Reshaping a nanobody against Cmr5

The nanobody in this study covered a patch of the bacterial CRISPR-associated protein Cmr5 made up of two helical stretches and the loops beside them, a surface that mixed hydrophobic side chains with charged and polar ones. All structures and outcomes described here were computed predictions, and none was measured in an experiment.

Target sequence: MINLDRIAAEASQSILNCIGTSAKRNTLQAKDLERLTANALGILQEQGLYAFFLYLLSKSGEEDEEKELEADEVASCVIMARLLSLLNQPELKHLSAAFANGWDQKPAQINKRKKELLQHVSGQISGDLRRLLMVKTLFEKALIYTRYGAKAITSSVAEGSS

Starting nanobody: EVQLVESGGGLVEAGGSLRLSCVASGLPFPPVLMAWFRQVPGQEREFVSHIIWIVGRTYYADSVKGRFTISRDNAKNAMYLQMNELKPDDTAVYYCAASLKNIDDPGDPSEYEFWGQGTQVTVSS

Here is the predicted structure of the unmutated complex.
């Protein structure tokens, strides 16, 4: 029996642990993570898993390694890397939903990688309704916890001010 | 249990090349950062290069920039250091390091959670 709540909670902690990650001058802040997570979660809930990945990929940057990553690009990479690696965990192996060894953003091959991910989502995941529903539910739970966790971190910075 | 295992060290003539590997096992999630450090006996560990694993960005110490290239293979949970134009001053034990959390100063060895045992690189003149 799969404990989706525990797995989702662990995934959310692994995402929150990336707060402060720097891409040169841009640093992933809790506020940016909260915003991108809320937007992505809404799309996942209303438009489904394929639209969810389209949205995140639209934020994941370009093939120019020398370009500074923006906050939304860092947040998107973090969310995709953690959620896709979650599907590789032993407890979820029977879903057959894993995408290689997770998200591997290589600027020189990013467009090929985006195409491969979208094909995996539309084929391997969406081709089995039970698999699709389980992945969607898992990601929703993880993003809900991430959103609240990021909000809590933002609120704690304002301690004692009012 | 998290383990980092380096390989690829050895003896090479000045001007030569070596490729170091670091294979990670036991990680619950991919690291946030992985790095190479090196150490000469009697000295502190010196930052060589790091990769912010989750976004794929790389950084180098000035002394190795243009000669060394860090890369990763996410499918194998492996990090590599291609070392070209080696100099006798590059002689050291090279260590792989990793963190599952963000680090404020990636050049500070005390901030890394996990370390390998090291691999010797010796560059003869």
């Amino acid at each position: 029996m799969i404990n989706l709540d525990r797995i989702a909670a662990e995934a959310s902690q692994s995402i929150l642990n990336c707060i402060g990650t720097s891409a040169k001058r841009n640093t992933l802040q809790a506020k940016d993570l909260e915003r991108l997570t809320a937007n992505a979660l809404g799309i996942l809930q209303e438009q489904g898993l394929y639209a969810f990945f389209l949205y995140l990929l639209s934020k994941s940057g370009e093939e120019d390694e020398e370009k500074e990553l923006e906050a939304d690009e860092v947040a998107s990479c973090v969310i995709m890397a953690r959620l896709l690696s979650l599907l590789n965990q032993p407890e979820l192996k029977h879903l057959s939903a894993a995408f290689a060894n997770g998200w591997d953003q290589k600027p020189a091959q990013i467009n090929k990688r985006k195409k491969e991910l979208l094909q995996h989502v539309s084929g391997q995941i969406s081709g089995d309704l039970r698999r699709l529903l389980m992945v969607k539910t898992l990601f929703e739970k993880a993003l809900i916890y991430t959103r609240y966790g990021a909000k809590a971190i933002t609120s704690s910075v304002a301690e004692g001010s009012s | 249990e998290v383990q980092l295992v380096e390989s690829g060290g050895g003896l090479v003539e000045a001007g030569g090349s070596l490729r170091l590997s670091c294979v990670a096992s036991g990680l619950p999630f991919p690291p946030v950062l992985m790095a190479w450090f090196r150490q000469v006996p009697g000295q502190e560990r010196e930052f060589v290069s790091h990769i912010i694993w989750i976004v794929g960005r790389t950084y180098y110490a000035d002394s190795v920039k243009g000669r060394f290239t860090i890369s990763r293979d996410n499918a194998k949970n492996a990090m590599y250091l291609q070392m070209n134009e080696l100099k006798p001053d590059d002689t050291a034990v090279y260590y792989c390091a990793a963190s599952l959390k963000n680090i404020d100063d990636p050049g500070d060895p005390s901030e890394y959670e996990f370390w390998g045992q090291g691999t010797q690189v010796t560059v003869s003149s």

At the start, Phe29 in the nanobody's first binding loop, CDR1, lay against target Ser14, Arg82 and Leu86. CDR2 met a hydrophobic patch around target Val74 and Val78, while CDR3 touched target Asn17, Gly20 and Thr21. Numbering runs sequentially along each chain, without an antibody scheme. Each design was built on and compared with the best so far, called the template.

Phe29Trp, in CDR1, weakened predicted binding. It put a larger ring where phenylalanine had met target Ser14, Arg82 and Leu86, but the complex could not be modelled reliably, so crowding was only a possible cause.

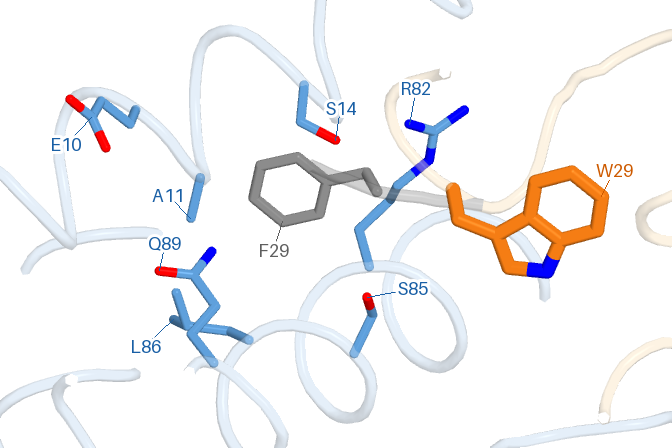
Phe29Trp near target Ser14, Arg82 and Leu86, with the old side chain in gray, the new one in orange and target residues in blue. Only one of the repeated predictions is pictured each time, with dashes for its possible hydrogen bonds; the text goes by what most predictions agree on, which may be fewer bonds.

Phe29His with Ile54Val decreased predicted affinity sharply. Histidine made the CDR1 ring more polar, and valine shortened a CDR2 side chain that had touched target Val78, Ala81 and Arg82. No dependable structure emerged, and either change could have cost hydrophobic contact.

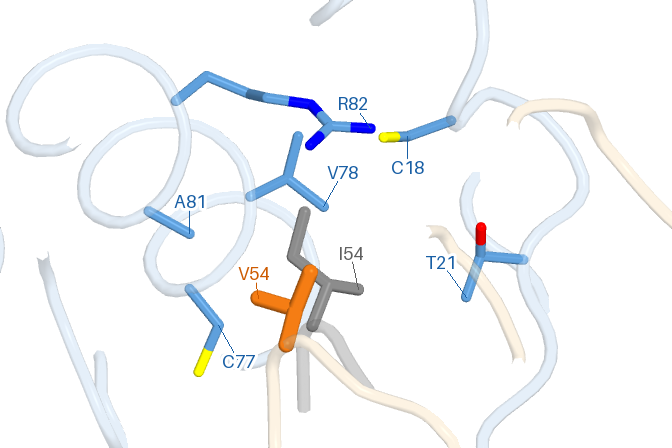
Ile54Val, overlaid on the template's pose, near target Val78, Ala81 and Arg82.

When Phe29Ile was paired with Ile54Phe, predicted binding was reduced. The swap took a ring away from target Leu86 and introduced one where isoleucine had met target Val78 and Ala81. The nanobody's placement became uncertain, suggesting that the two hydrophobic shapes were not interchangeable.

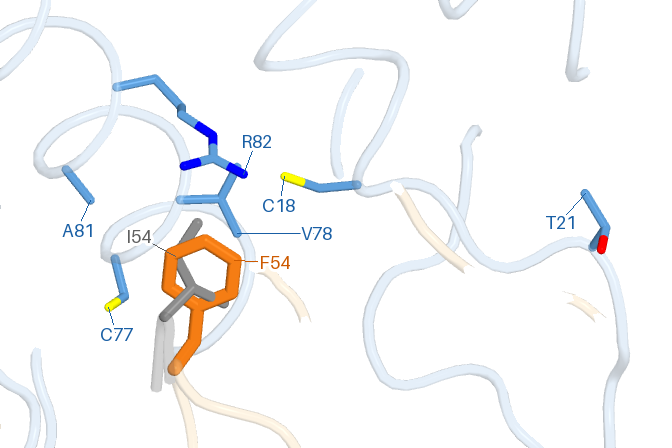
Ile54Phe with target Val78, Ala81 and Arg82.

Tyr59Arg, in CDR2, lowered predicted affinity. The tyrosine had only grazed target Ala23, and the arginine variant gave no trustworthy pose, so the contacts did not explain the loss.

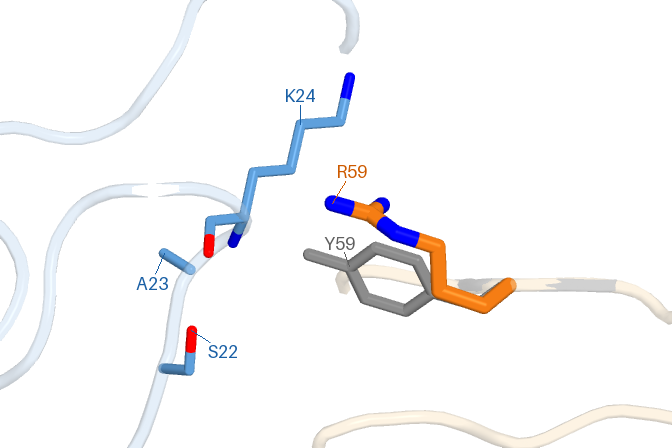
Tyr59Arg, overlaid on the template's pose, near target Ser22, Ala23 and Lys24.

Arg57Met made predicted binding much weaker. This CDR2 arginine had hydrogen-bonded to the backbone of target Glu65 and Lys67. Methionine's side chain cannot donate such bonds, a plausible cause, although its own position remained unresolved.

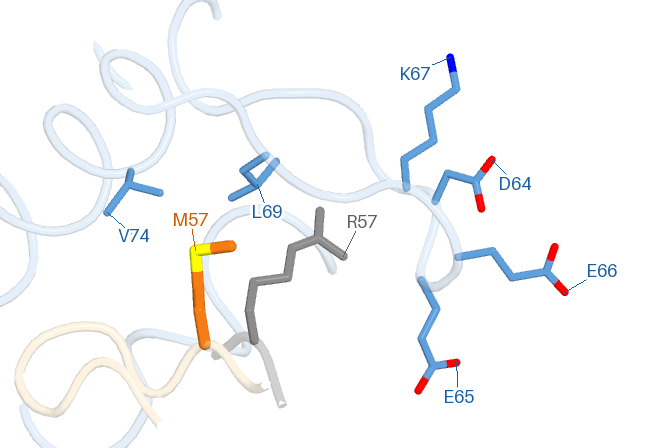
Arg57Met with target Glu65, Lys67 and Leu69.

Val55Phe, in CDR2, made predicted binding much stronger. Valine had touched target Leu69, Val74 and Cys77, and phenylalanine kept those partners while reaching target Ser22, Ala23 and Val78. The ring probably filled this hydrophobic patch more completely. Nearby, nanobody Arg57 gave up target Glu65 and Leu69 for Lys24. This design became the template.

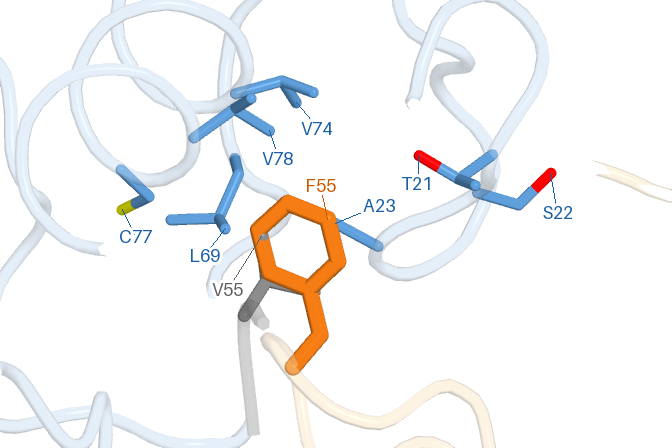
Val55Phe among target Ser22, Ala23, Leu69, Val74, Cys77 and Val78.

With Ile52Leu and Phe55Arg, both in CDR2, predicted affinity fell steeply. Ile52 had rested against target Ser22, and Phe55 against the hydrophobic patch. A charge would likely suit that patch poorly, but there was no reliable model of the complex, and the two effects could not be separated.

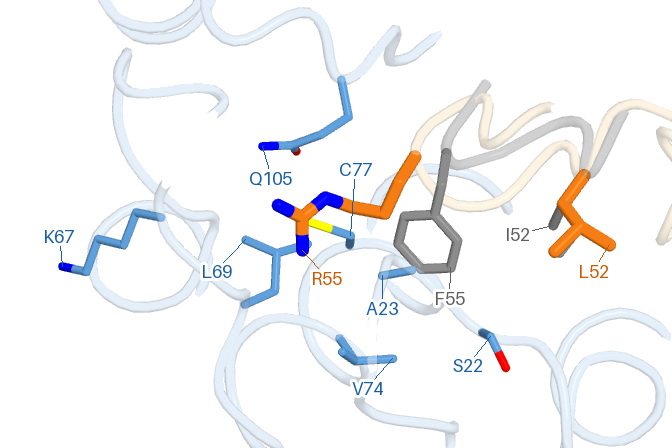
Phe55Arg and Ile52Leu, overlaid on the template's pose, near target Ser22, Leu69, Val74 and Cys77.

Combining Ile52Thr with Phe55Val greatly reduced predicted binding and left the pose uncertain. Returning to valine removed the ring that had reached target Ala23 and Val78, which could account for the loss, though threonine may have contributed.

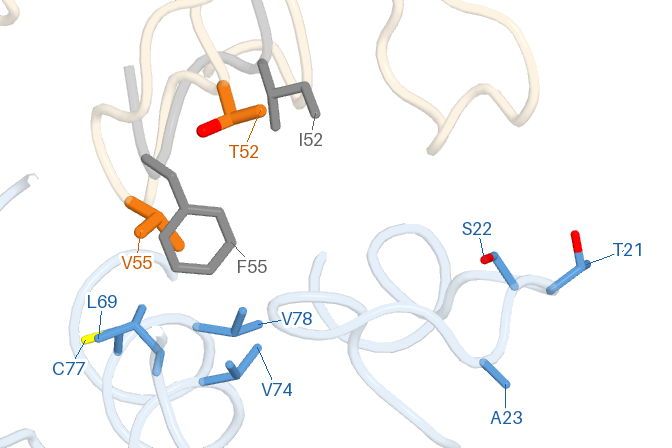
Phe55Val and Ile52Thr with target Ser22, Ala23, Leu69 and Val78.

Phe29Trp, now on the Phe55 template, decreased predicted affinity. Here phenylalanine had nestled among target Glu10, Ala11, Ser14, Arg82, Ser85 and Leu86, whereas tryptophan merely brushed Ser85. Nanobody Pro28 also lost its backbone hydrogen bond to target Gln89. The larger ring apparently failed to settle against the helices in this setting.

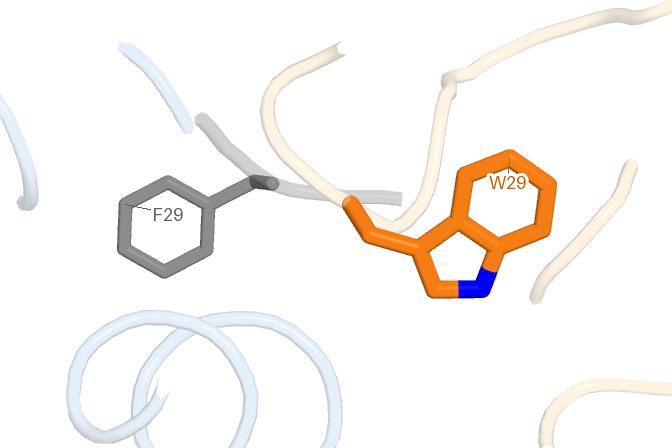
Phe29Trp, with the earlier nanobody overlaid on the new pose and no target residue close enough to draw.

Pro28Lys, in CDR1, increased predicted affinity. The backbone hydrogen bond to target Gln89 remained, and the lysine lay along target Glu10 and formed a salt bridge with it. That attraction seemingly outweighed any repulsion from the nearby target Arg6. Lys28 joined Phe55 in the template.

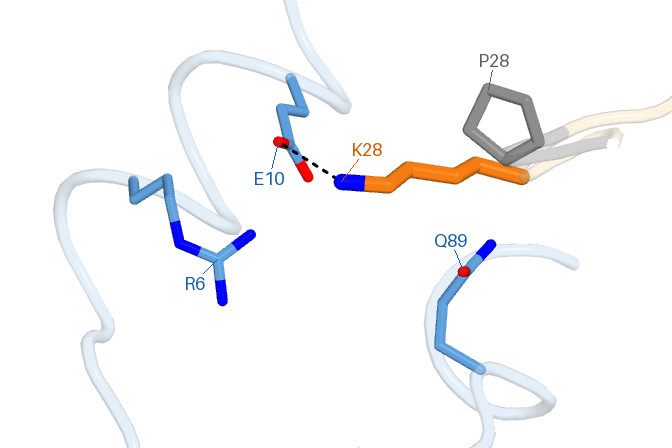
Pro28Lys with target Arg6, Glu10 and Gln89.

After Arg57Gln, predicted binding was essentially unchanged. Arginine had bonded to the backbone of target Lys67 and touched Leu69, while glutamine leaned on target Lys24 and bonded to its backbone. One polar contact appeared to substitute for another, and the template kept arginine.

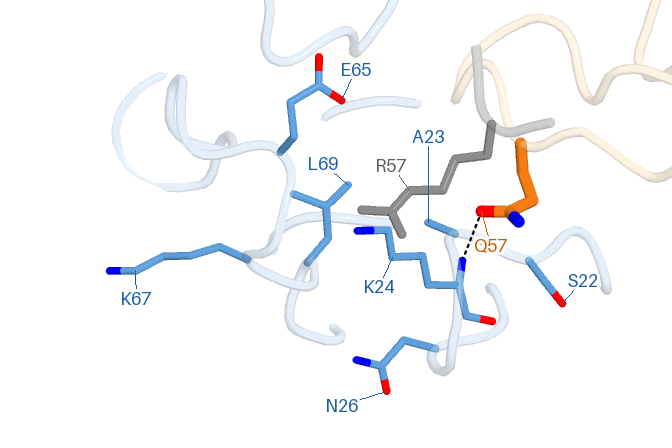
Arg57Gln with target Lys24, Lys67 and Leu69.

Asp104Leu, in the nanobody's CDR3, left predicted affinity about the same. Aspartate's hydrogen bond to target Thr21 disappeared and leucine found no lasting partner, so that bond probably mattered little. The mutation was not retained.

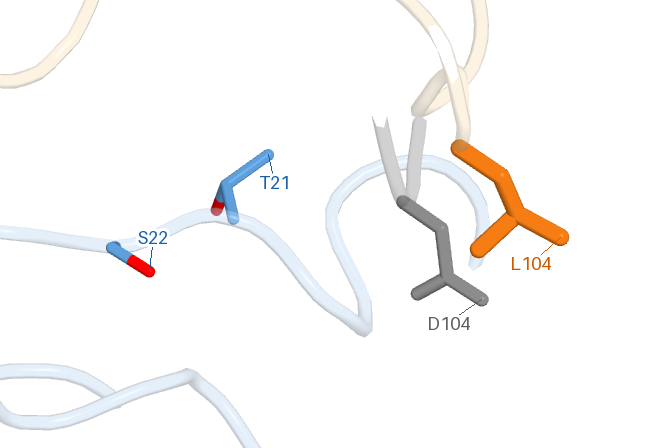
Nanobody Asp104Leu with target Thr21 and Ser22.

With Arg57Phe, predicted binding was weaker. The ring touched target Ala23, Lys24 and Leu69 but could not replace arginine's hydrogen bond to the backbone of target Lys67. Other contacts shifted too, including the loss of nanobody Phe29's contact with target Arg82. Together with the methionine and glutamine results, this suggested that position 57 preferred a hydrogen-bonding side chain.

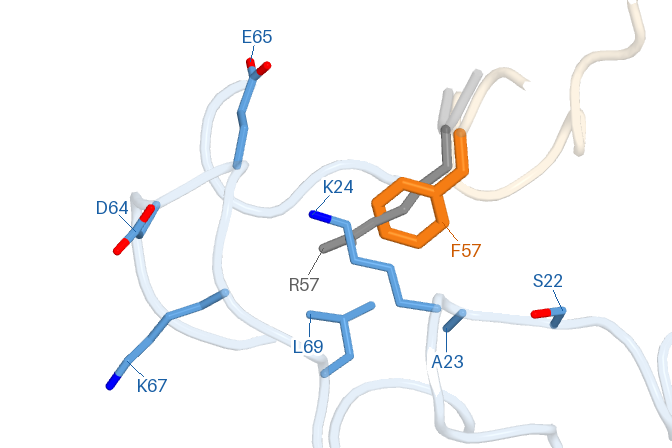
Arg57Phe with target Ala23, Lys24, Lys67 and Leu69.

Phe29Trp together with Ile52Thr improved predicted binding. Tryptophan retained target Glu10, Ala11, Ser14, Ser85 and Leu86 and traded Arg82 for Gln89. Threonine lightly touched target Thr21 and Ser22, where isoleucine had made no consistent contact in this template. Nanobody Lys28 gained a salt bridge to target Glu91, and nanobody Pro31 a backbone hydrogen bond to target Arg82.

Tryptophan alone had lowered predicted affinity on earlier templates, so its fit may have depended on Lys28, Thr52 or both. Neither mutation was tested singly on this template, so the gain belonged to the pair, and both were carried forward.

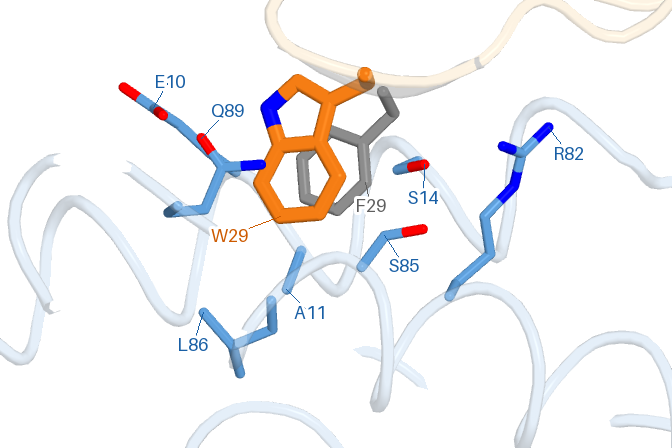
Phe29Trp among target Glu10, Ala11, Ser14, Ser85, Leu86 and Gln89.

Pro30Val, in CDR1, reduced predicted binding. Valine preserved the backbone hydrogen bond to target Arg82 but exchanged proline's close fit against target Arg82 and Ser85 for contact with target Asp104. Nanobody Trp29 also lost target Glu10 and Ser85, so proline's rigidity may have helped position the loop.

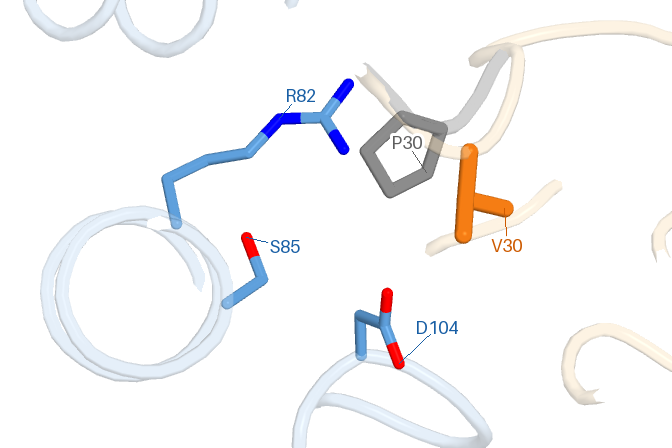
Pro30Val with target Arg82, Ser85 and Asp104.

Ile54Leu brought a decrease in predicted affinity. Leucine kept target Val78 and reached Thr21, Cys77 and Pro107, but lost Ala81, while nanobody Pro31 lost its bond to target Arg82. Moving the side chain's branch point may have shifted how the nanobody sat, at a cost the added contacts did not repay.

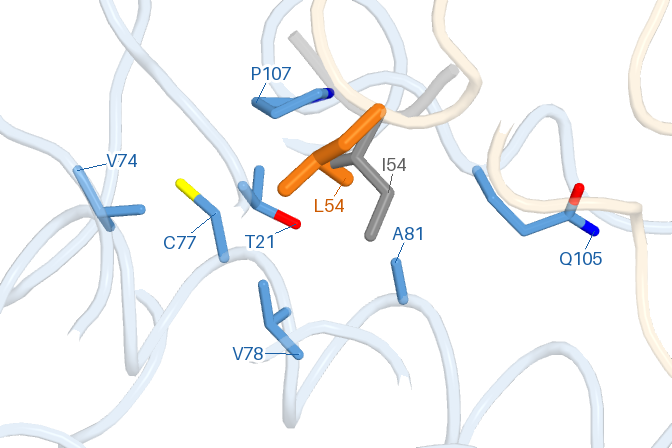
Ile54Leu with target Thr21, Cys77, Val78, Ala81 and Pro107.

Pro31Arg, in CDR1, weakened predicted binding severely. Proline's backbone had hydrogen-bonded to target Arg82, and the variant could not be placed with confidence. Repulsion between the arginines and a more flexible loop were both possible causes.

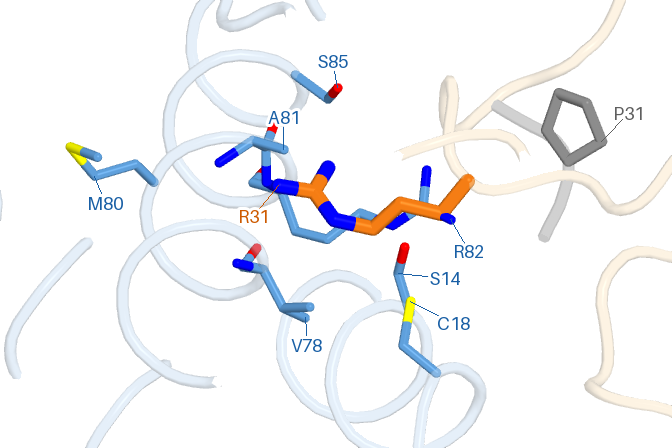
Pro31Arg, overlaid on the template's pose, near target Ala81, Arg82 and Ser85.

The best design overall carried Pro28Lys, Phe29Trp, Ile52Thr and Val55Phe. Its interface was modelled with confidence, and its predicted binding was much stronger than that of the starting nanobody.

Final nanobody: EVQLVESGGGLVEAGGSLRLSCVASGLKWPPVLMAWFRQVPGQEREFVSHITWIFGRTYYADSVKGRFTISRDNAKNAMYLQMNELKPDDTAVYYCAASLKNIDDPGDPSEYEFWGQGTQVTVSS

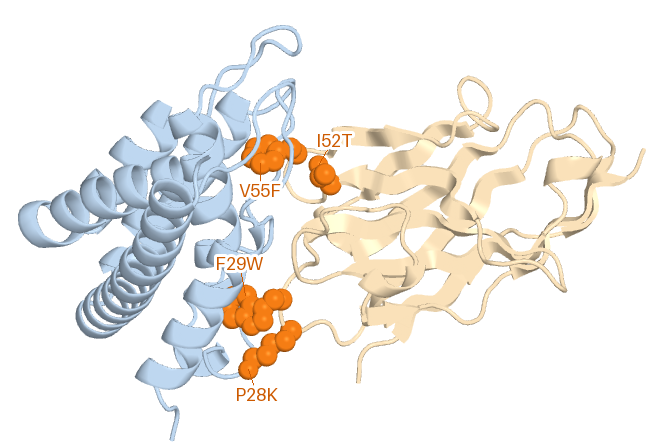
The final complex, with Cmr5 in pale blue, the nanobody in pale orange and the side chains changed from the start as orange spheres.

Against this surface, the predictions favored a CDR2 with an aromatic ring at position 55, covering target Leu69, Val74, Cys77 and Val78, alongside isoleucine at 54 and a hydrogen-bond donor, arginine or glutamine, at 57. In CDR1 they favored lysine at 28 near target Glu10 and Glu91, prolines at 30 and 31 beside target Arg82, and an aromatic ring at 29 against the helices. Tryptophan there came out ahead only in the company of Lys28 and Thr52. CDR3 held target Asn17 through backbone hydrogen bonds, while the nanobody's Asp104 appeared dispensable. The predictions argued against hydrophobic replacements at 57, leucine at 54, valine at 30, arginine at 31 or 59, and designs that gave up the ring at 55.